Side-chain replacements in a minibinder against a Chloroflexota metallopeptidase family protein

The target is a metallopeptidase family protein from unclassified Chloroflexota, or possibly one domain of it: MDMPLSRWFRGGAPTRRDRVVKALQQARDGDADGAIATIAERFSDALAELRGLPGAADAGWLRLAARLAYRAGDMPVAADFAQQALAGDEDAATWNLLGRIRVWLKNDDAVTAFRRAASLRPQDYGVPYRVSRDRFARLAEQALAGIPEAFQAQMSNTLIVVDDLPDIEAVREGEDPDLLGLYEGATVLEHGLPERIVLYQRNHENVVSDDRELAEEVRETMRHEVGHHFGMAEDELPY

Its site combines a strand running from T158 to D163, a helical face that includes R133, A137, E141 and L144, and the loops around N157 and L193.

The starting design is a 74-residue minibinder: PRTRIFEMEVGKLNVRIRITQDGDMLLVVAHILRRSTGHVLILLELLDMRDPDFAADLQEFADIAERLIERELR

Predicted complex (target, then binder):
């Protein structure tokens, strides 16, 4: 049992402070990414709680703070915490995070951060593969068209939306800033528009190193979202 | 397969419609791109030219594409 029995009888479930304290220990033990699961939600509130804890802002604290700010959608603050963490003690995961933060900020130095992460841990990180919007849109189209004709014949006017990144306001409300795609329900009757599959180009590019990998990643995201769109399990799609 | 491409600029939008015929099947794809942001909408439909509803289904595709363009121009 990770917490005292007295807490179960007096306060019920763990508080936000309890979760942040546990997440901070995880980050100090080298698992700042895993600490996000411990917090689970309301990342801006968790960051405020972390800032209110007594103690020094060591590397573990700075790494957790950067991830909390990133998940909360506060990209300038996330960059500041990540840069402070790296100034003290470099790690590949924080360099990669800073690369992703810089993509959100439209900062041309994003590639430098990704290269540092790849240099430190080449088995875990690569340099993102960037393509034109036209190329990415063609990959999305090809991924959808590659579904066998029997399944395509059951589809009526499929709308794919391509954006660079998720909506920042959605991230501030809890959406994952690293999300690859999502299914959005139709805007019914007002305009008669179909349901849509949204793909986030920069997030795909950030996790692949060449064109073959990019095409495969887009195809996998499309497969997942098609399953959502039609209520089919992934193993029910012909491939 | 035979491919035909129709391109136009509509206000701030670049619109490309590609029609690919493979036998009796028609793949119709509309790309509606807002250049200032890079936001793109892709409307895709696969039609069977033998289907008695083919003309109506193609018209529905065109109507939806037009509504998407109108919405993006607002």
């Amino acid at each position: 049992m990770d917490m005292p029995l007295s807490r179960w009888f007096r306060g019920g479930a763990p508080t936000r402070r309890d979760r942040v304290v546990k997440a901070l220990q995880q980050a100090r033990d080298g698992d700042a990414d895993g600490a996000i699961a411990t917090i689970a939600e309301r990342f801006s509130d968790a960051l405020a709680e972390l800032r209110g804890l007594p103690g020094a802002a060591d590397a573990g604290w700075l790494r957790l703070a950067a991830r909390l700010a990133y998940r909360a959608g506060d990209m300038p603050v996330a960059a500041d915490f990540a840069q402070q963490a790296l100034a003290g003690d470099e790690d590949a995961a924080t360099w990669n995070l800073l690369g992703r933060i810089r993509v959100w900020l439209k900062n041309d130095d994003a590639v430098t951060a990704f290269r540092r992460a790849a240099s430190l841990r080449p088995q875990d990180y690569g340099v993102p593969y960037r393509v034109s919007r036209d190329r990415f849109a063609r990959l999305a189209e090809q991924a959808l068209a590659g579904i066998p004709e029997a399944f395509q014949a059951q589809m009526s006017n499929t709308l794919i939306v391509v954006d660079d990144l998720p909506d920042i306001e959605a991230v501030r409300e809890g959406e994952d800033p690293d999300l690859l795609g999502l299914y959005e329900g139709a805007t019914v009757l007002e305009h008669g528009l179909p349901e849509r599959i949204v793909l986030y180009q920069r997030n795909h590019e950030n996790v692949v190193s060449d064109d073959r990998e990019l095409a495969e990643e887009v195809r996998e995201t499309m497969r997942h979202e098609v399953g959502h769109h039609f209520g089919m399990a992934e193993d029910e799609l012909p491939y | 397969p035979r491919t035909r491409i129709f391109e136009m600029e509509v206000g701030k939008l670049n619109v490309r419609i590609r029609i690919t015929q493979d036998g009796d099947m028609l793949l119709v794809v509309a790309h509606i791109l807002r250049r200032s942001t890079g936001h793109v909408l892709i409307l895709l439909e696969l039609l069977d030219m033998r289907d008695p509803d083919f003309a109506a289904d193609l018209q529905e595709f065109a109507d939806i594409a037009e509504r998407l363009i109108e919405r993006e121009l607002r």

The binder's fourth strand pairs with the target strand, flanked by its second and third strands and its helix. Each mutant is made from and compared with the reference, meaning the best design so far. Nothing here is measured; all structures and outcomes come from computational prediction.

Binder L44, on the fourth strand, rests against target L144 and shares a backbone hydrogen bond with target T158. Does predicted binding rise after L44E? No, it falls. Glutamate keeps both contacts, although binder R71 loses touch with target L193. A negative charge is probably a poor match for the target's nonpolar L144 and nearby acidic E141.

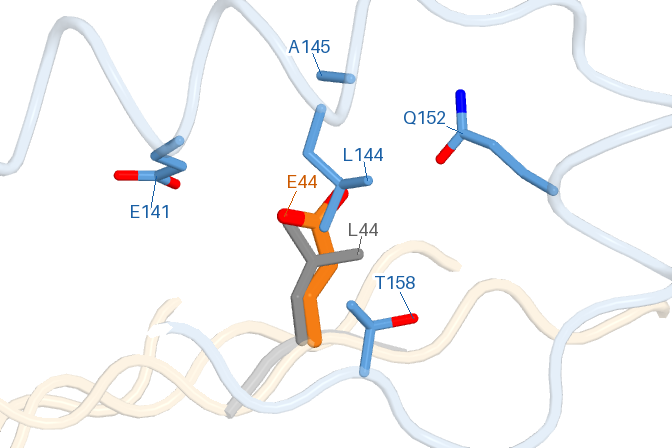
L44E beside target E141, L144 and T158, with the old side chain gray, the new one orange and target residues blue. Throughout, dashed lines are the polar contacts of just the one model drawn; the text follows the consensus of the predictions, so the two can differ.

Binder R18, on the second strand, forms a salt bridge with target E141 but lies near the positive target R138. Is R18H a predicted gain, loss or wash? A wash. Histidine only grazes E141. Losing an attraction and a repulsion together may leave the balance about the same.

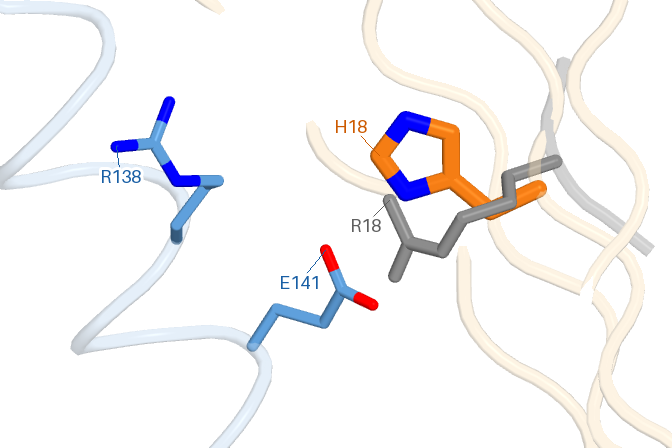
R18H beside target R138 and E141.

In the binder's helix, F61 brushes target N157, while I64 lies against target N157 and P194. Is the mutant combining F61M and I64A worth pursuing? No, it is predicted to bind far worse. No reliable bound arrangement emerges, so its contacts are unknown. Smaller side chains may weaken the interface or the binder's own core, but neither replacement can be singled out.

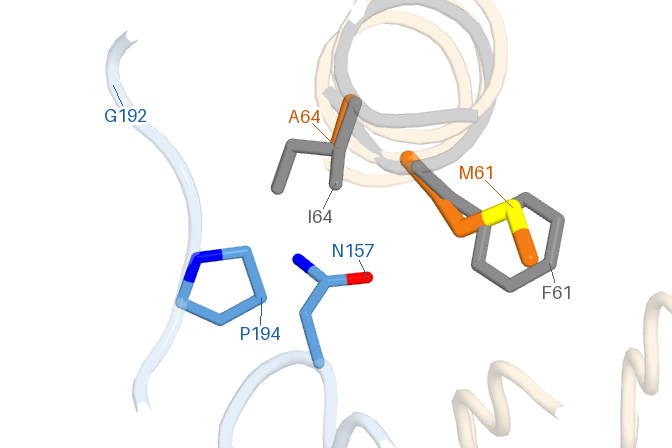
F61M and I64A laid onto the reference pose, near target N157, G192 and P194.

Binder E45, on the fourth strand, touches target S156 and N157 and hydrogen bonds to the latter's backbone. Does modelled binding rise after E45K? No, it stays about flat. Lysine still touches N157 and bonds to the backbone of target M155, while binder L44 gains contact with target E141. This loop seems to accept either charge.

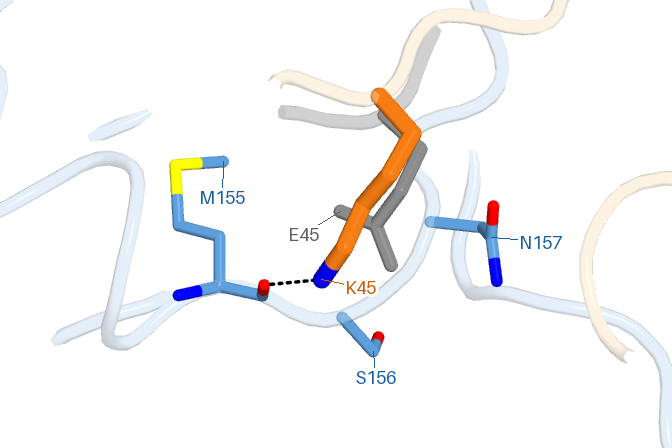
E45K beside target M155, S156 and N157.

R18Q removes the binder arginine that pairs with target E141 and sits near target R138. Should we expect a gain, a loss or a wash? The prediction is a wash. Glutamine hardly reaches E141, and binder V40 stops packing against target V162. As with histidine, the salt bridge appears to offer little net benefit.

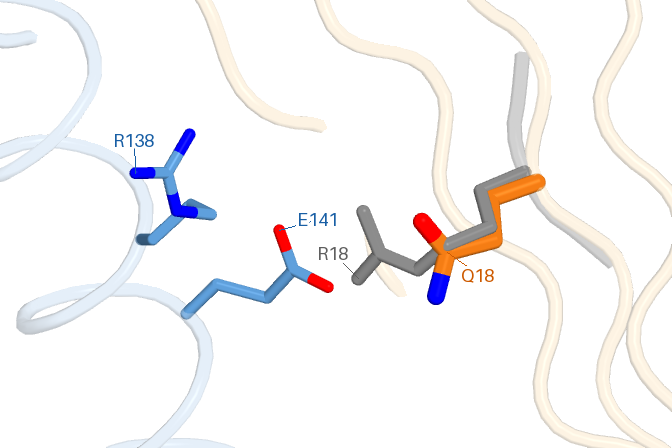
R18Q beside target R138 and E141.

Binder I42, midway along the fourth strand, nestles against target A137 and I160 and pairs with the backbone of I160. Is I42S worth pursuing? No, its predicted binding is much worse. The binder cannot be placed on the target with any certainty. Small, polar serine probably leaves this nonpolar patch uncovered.

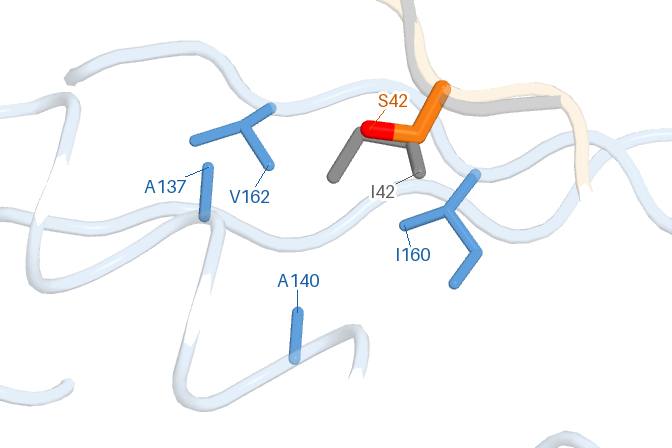
I42S laid onto the reference pose, near target A137, I160 and V162.

Binder L44 contacts target L144 and T158, and binder F61 lightly touches target N157. Does computed binding rise after L44D and F61E together? No, it falls sharply, leaving no trustworthy model of the complex. Aspartate may be mismatched at position 44 as glutamate seems to be, and a charge at 61 may disturb the binder's fold, but their effects cannot be separated.

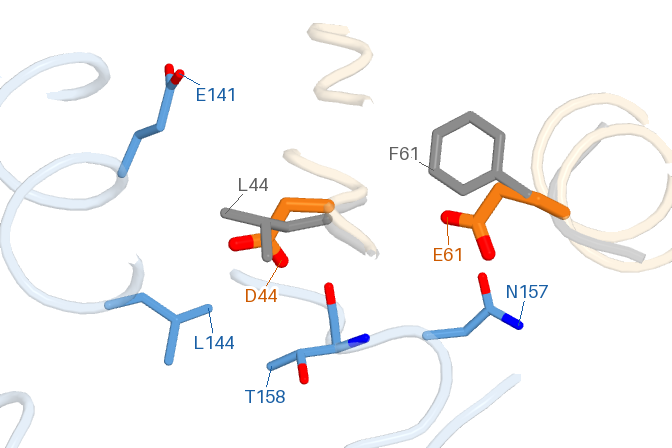
L44D and F61E laid onto the reference pose, near target E141, L144 and N157.

Binder R18 pairs with target E141, while binder I42 sits on target A137 and I160. Is R18N with I42W a predicted gain, loss or wash? A large loss, with no dependable placement of the binder. Since other replacements at 18 are tolerated, the likelier cause is tryptophan crowding the space between the target's helix and strand, though I42W is not tested alone.

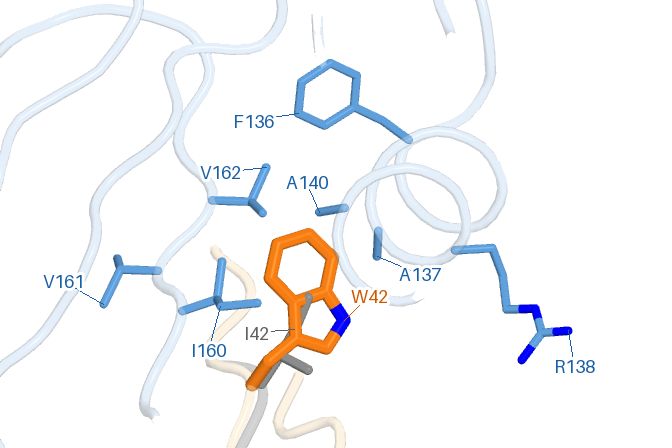
I42W laid onto the reference pose, near target F136, A137, A140 and I160.

L44Y puts an aromatic ring where the binder's leucine meets target L144 and bonds to the backbone of target T158. Is this mutant worth pursuing? Yes, it is predicted to bind far better, and it becomes the reference. Tyrosine keeps the same partners, so the contacts alone do not explain the gain. Its broad ring may cover the target helix more fully.

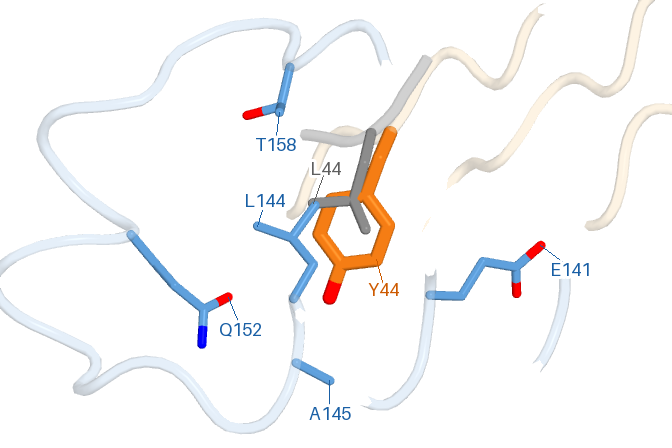
L44Y beside target E141, L144, A145 and T158.

Binder V29, on the third strand, leans on target E141. Does predicted binding rise after V29H? No, it falls steeply. Histidine still touches E141, as binder I42 now does, while binder V40 loses its packing against target V162. A larger, more polar side chain may fit poorly here and unsettle the neighbouring strand.

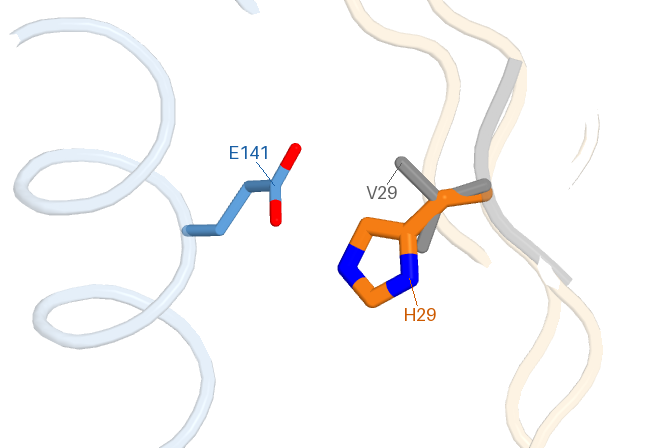
V29H beside target E141.

Binder Y44 covers target L144 and pairs with the backbone of target T158. Is Y44A a gain, loss or wash in the prediction? A large loss. Alanine retains both contacts, and binder L46 gains one with target E149. A lone methyl group presumably buries much less surface than the ring, even with the same partners.

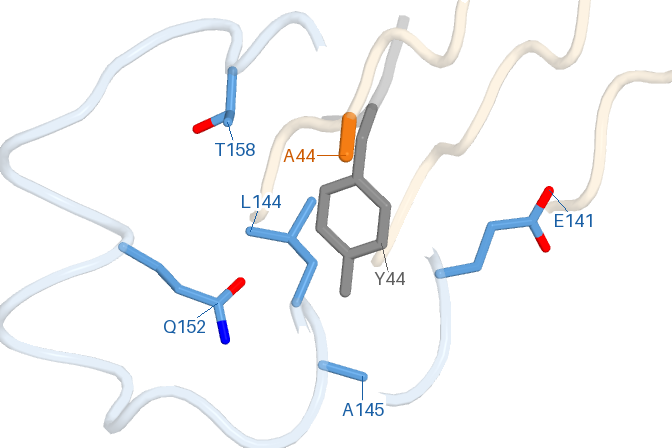
Y44A beside target E141, L144, A145 and T158.

In the current reference, binder R18 lies against the like-charged target R138 and bridges to target E141. Is R18Y worth pursuing? Not for binding, which is predicted to be essentially unchanged. Tyrosine makes no consistent contact with the target, again suggesting that position 18 contributes little overall.

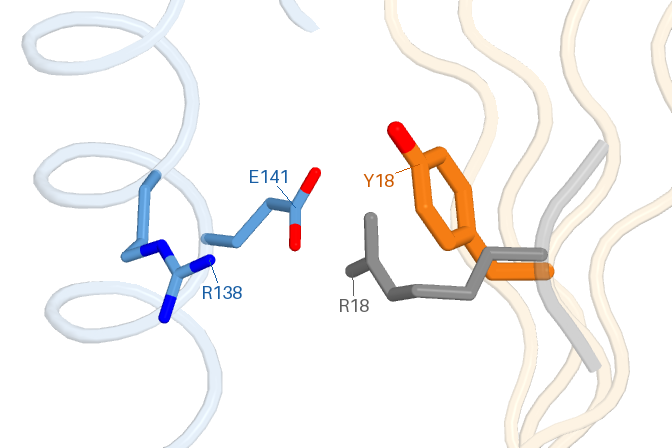
R18Y beside target R138 and E141.

Binder G38, early in the fourth strand, hydrogen bonds through its backbone to target R133. Does modelled binding rise after G38S? No, it falls. Serine keeps that bond and adds one to target D164, so the contacts do not account for the decline. Glycine may permit a backbone shape that serine adopts less easily.

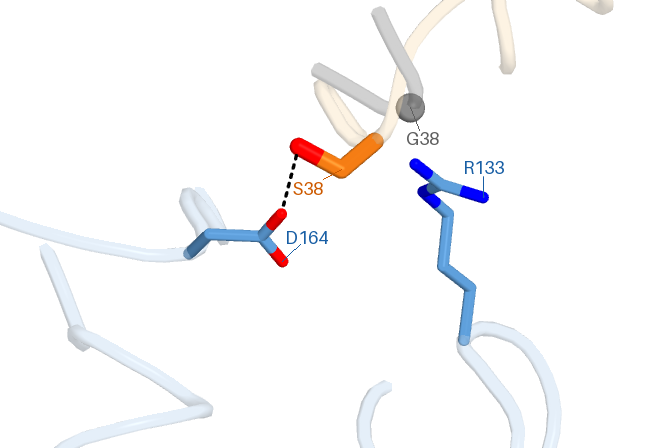
G38S beside target R133 and D164.

In the reference, binder E45 touches and hydrogen bonds to target S156 and the N157 backbone, while binder L46 just skims target Q152. Is E45N with L46K a predicted gain, loss or wash? A gain, and both join Y44 in the reference. Asparagine touches both loop residues and bonds to N157, which binder L43 no longer contacts. Lysine still only skims Q152. Polar residues may suit this edge of the site, but neither replacement can take the credit alone.

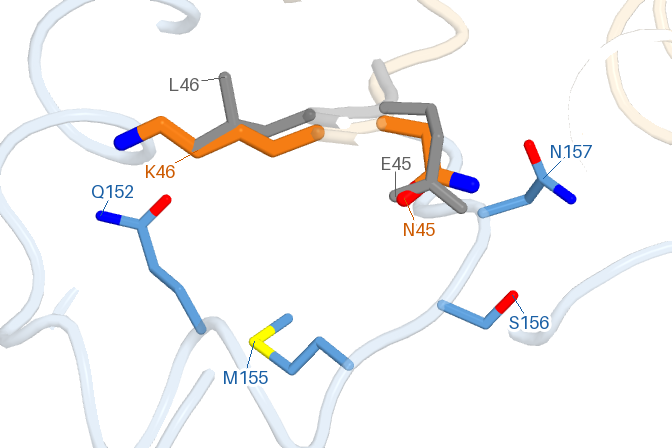
E45N and L46K beside target Q152, S156 and N157.

Binder V40, on the fourth strand, rests on target R133 and pairs with the backbone of target V162. Is V40L worth pursuing? Yes, it is expected to bind better, and it is carried forward. Leucine keeps those contacts and also packs against V162, probably thanks to its longer reach. The gain comes even though binder H31 loses contact with target A137, and binder Y44 with target E141 and A145.

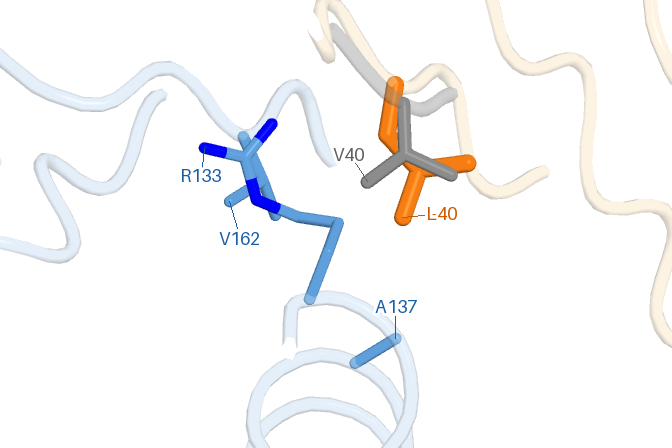
V40L beside target R133, A137 and V162.

Binder L40 sits against target R133 and V162, and binder I42 against target A137 and I160, each also pairing with the target strand. Does predicted binding rise after L40M and I42T together? No, it falls a long way, and the binder shifts. Both new residues touch and hydrogen bond to R133, and T42 pairs with V162 instead of I160. Binder V29 and H31 leave target E141, with H31 bonding to target D134 instead, and binder G38 loses its bond to R133. The strand appears to slip out of register, perhaps because threonine is a poorer nonpolar anchor, though methionine may contribute.

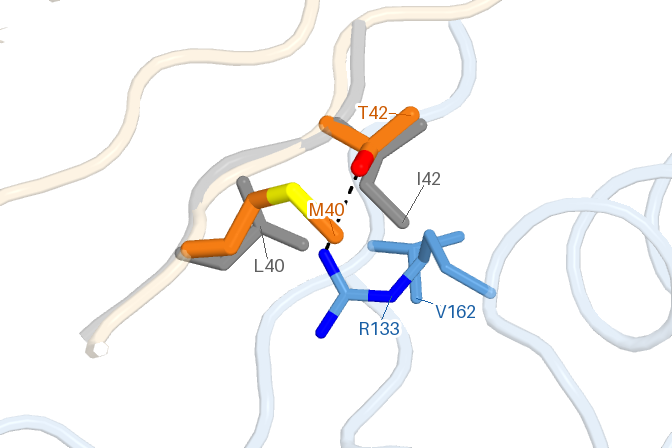
L40M and I42T near target R133 and V162, with the old binder laid onto the new pose.

The best design overall carries V40L, L44Y, E45N and L46K, and is predicted to bind far better than the start: PRTRIFEMEVGKLNVRIRITQDGDMLLVVAHILRRSTGHLLILYNKLDMRDPDFAADLQEFADIAERLIERELR

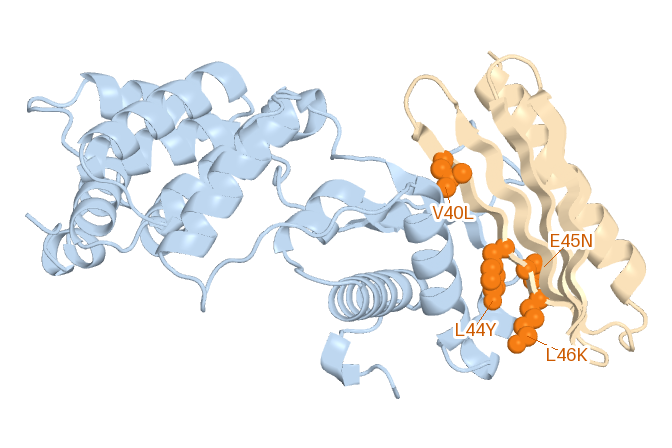
The whole final complex, with the target pale blue, the binder pale orange and side chains that differ from the start as orange spheres.

In this confidently modelled interface, binder positions 40, 42 and 44 pair with the backbones of target V162, I160 and T158. The predictions favor substantial, largely nonpolar side chains along that row: leucine at 40 against target R133 and V162, isoleucine at 42 against target A137 and I160, and tyrosine at 44 over target L144. Around it, they favor binder V29 and G38, plus N45 and K46 as a pair, with K46 forming a salt bridge to target E149 in the final model. The binder's helix adds I64, R67 and L68 along the target loop around L193, while binder position 18 tolerates varied side chains.

The predictions argue against an acidic or tiny residue at binder position 44, serine at 42 or 38, and histidine at 29. Less directly, the double mutants warn against threonine or tryptophan at 42 and against trimming binder F61 and I64 together. Overall, they favor a snug nonpolar fit along the paired strand over simply adding polar contacts.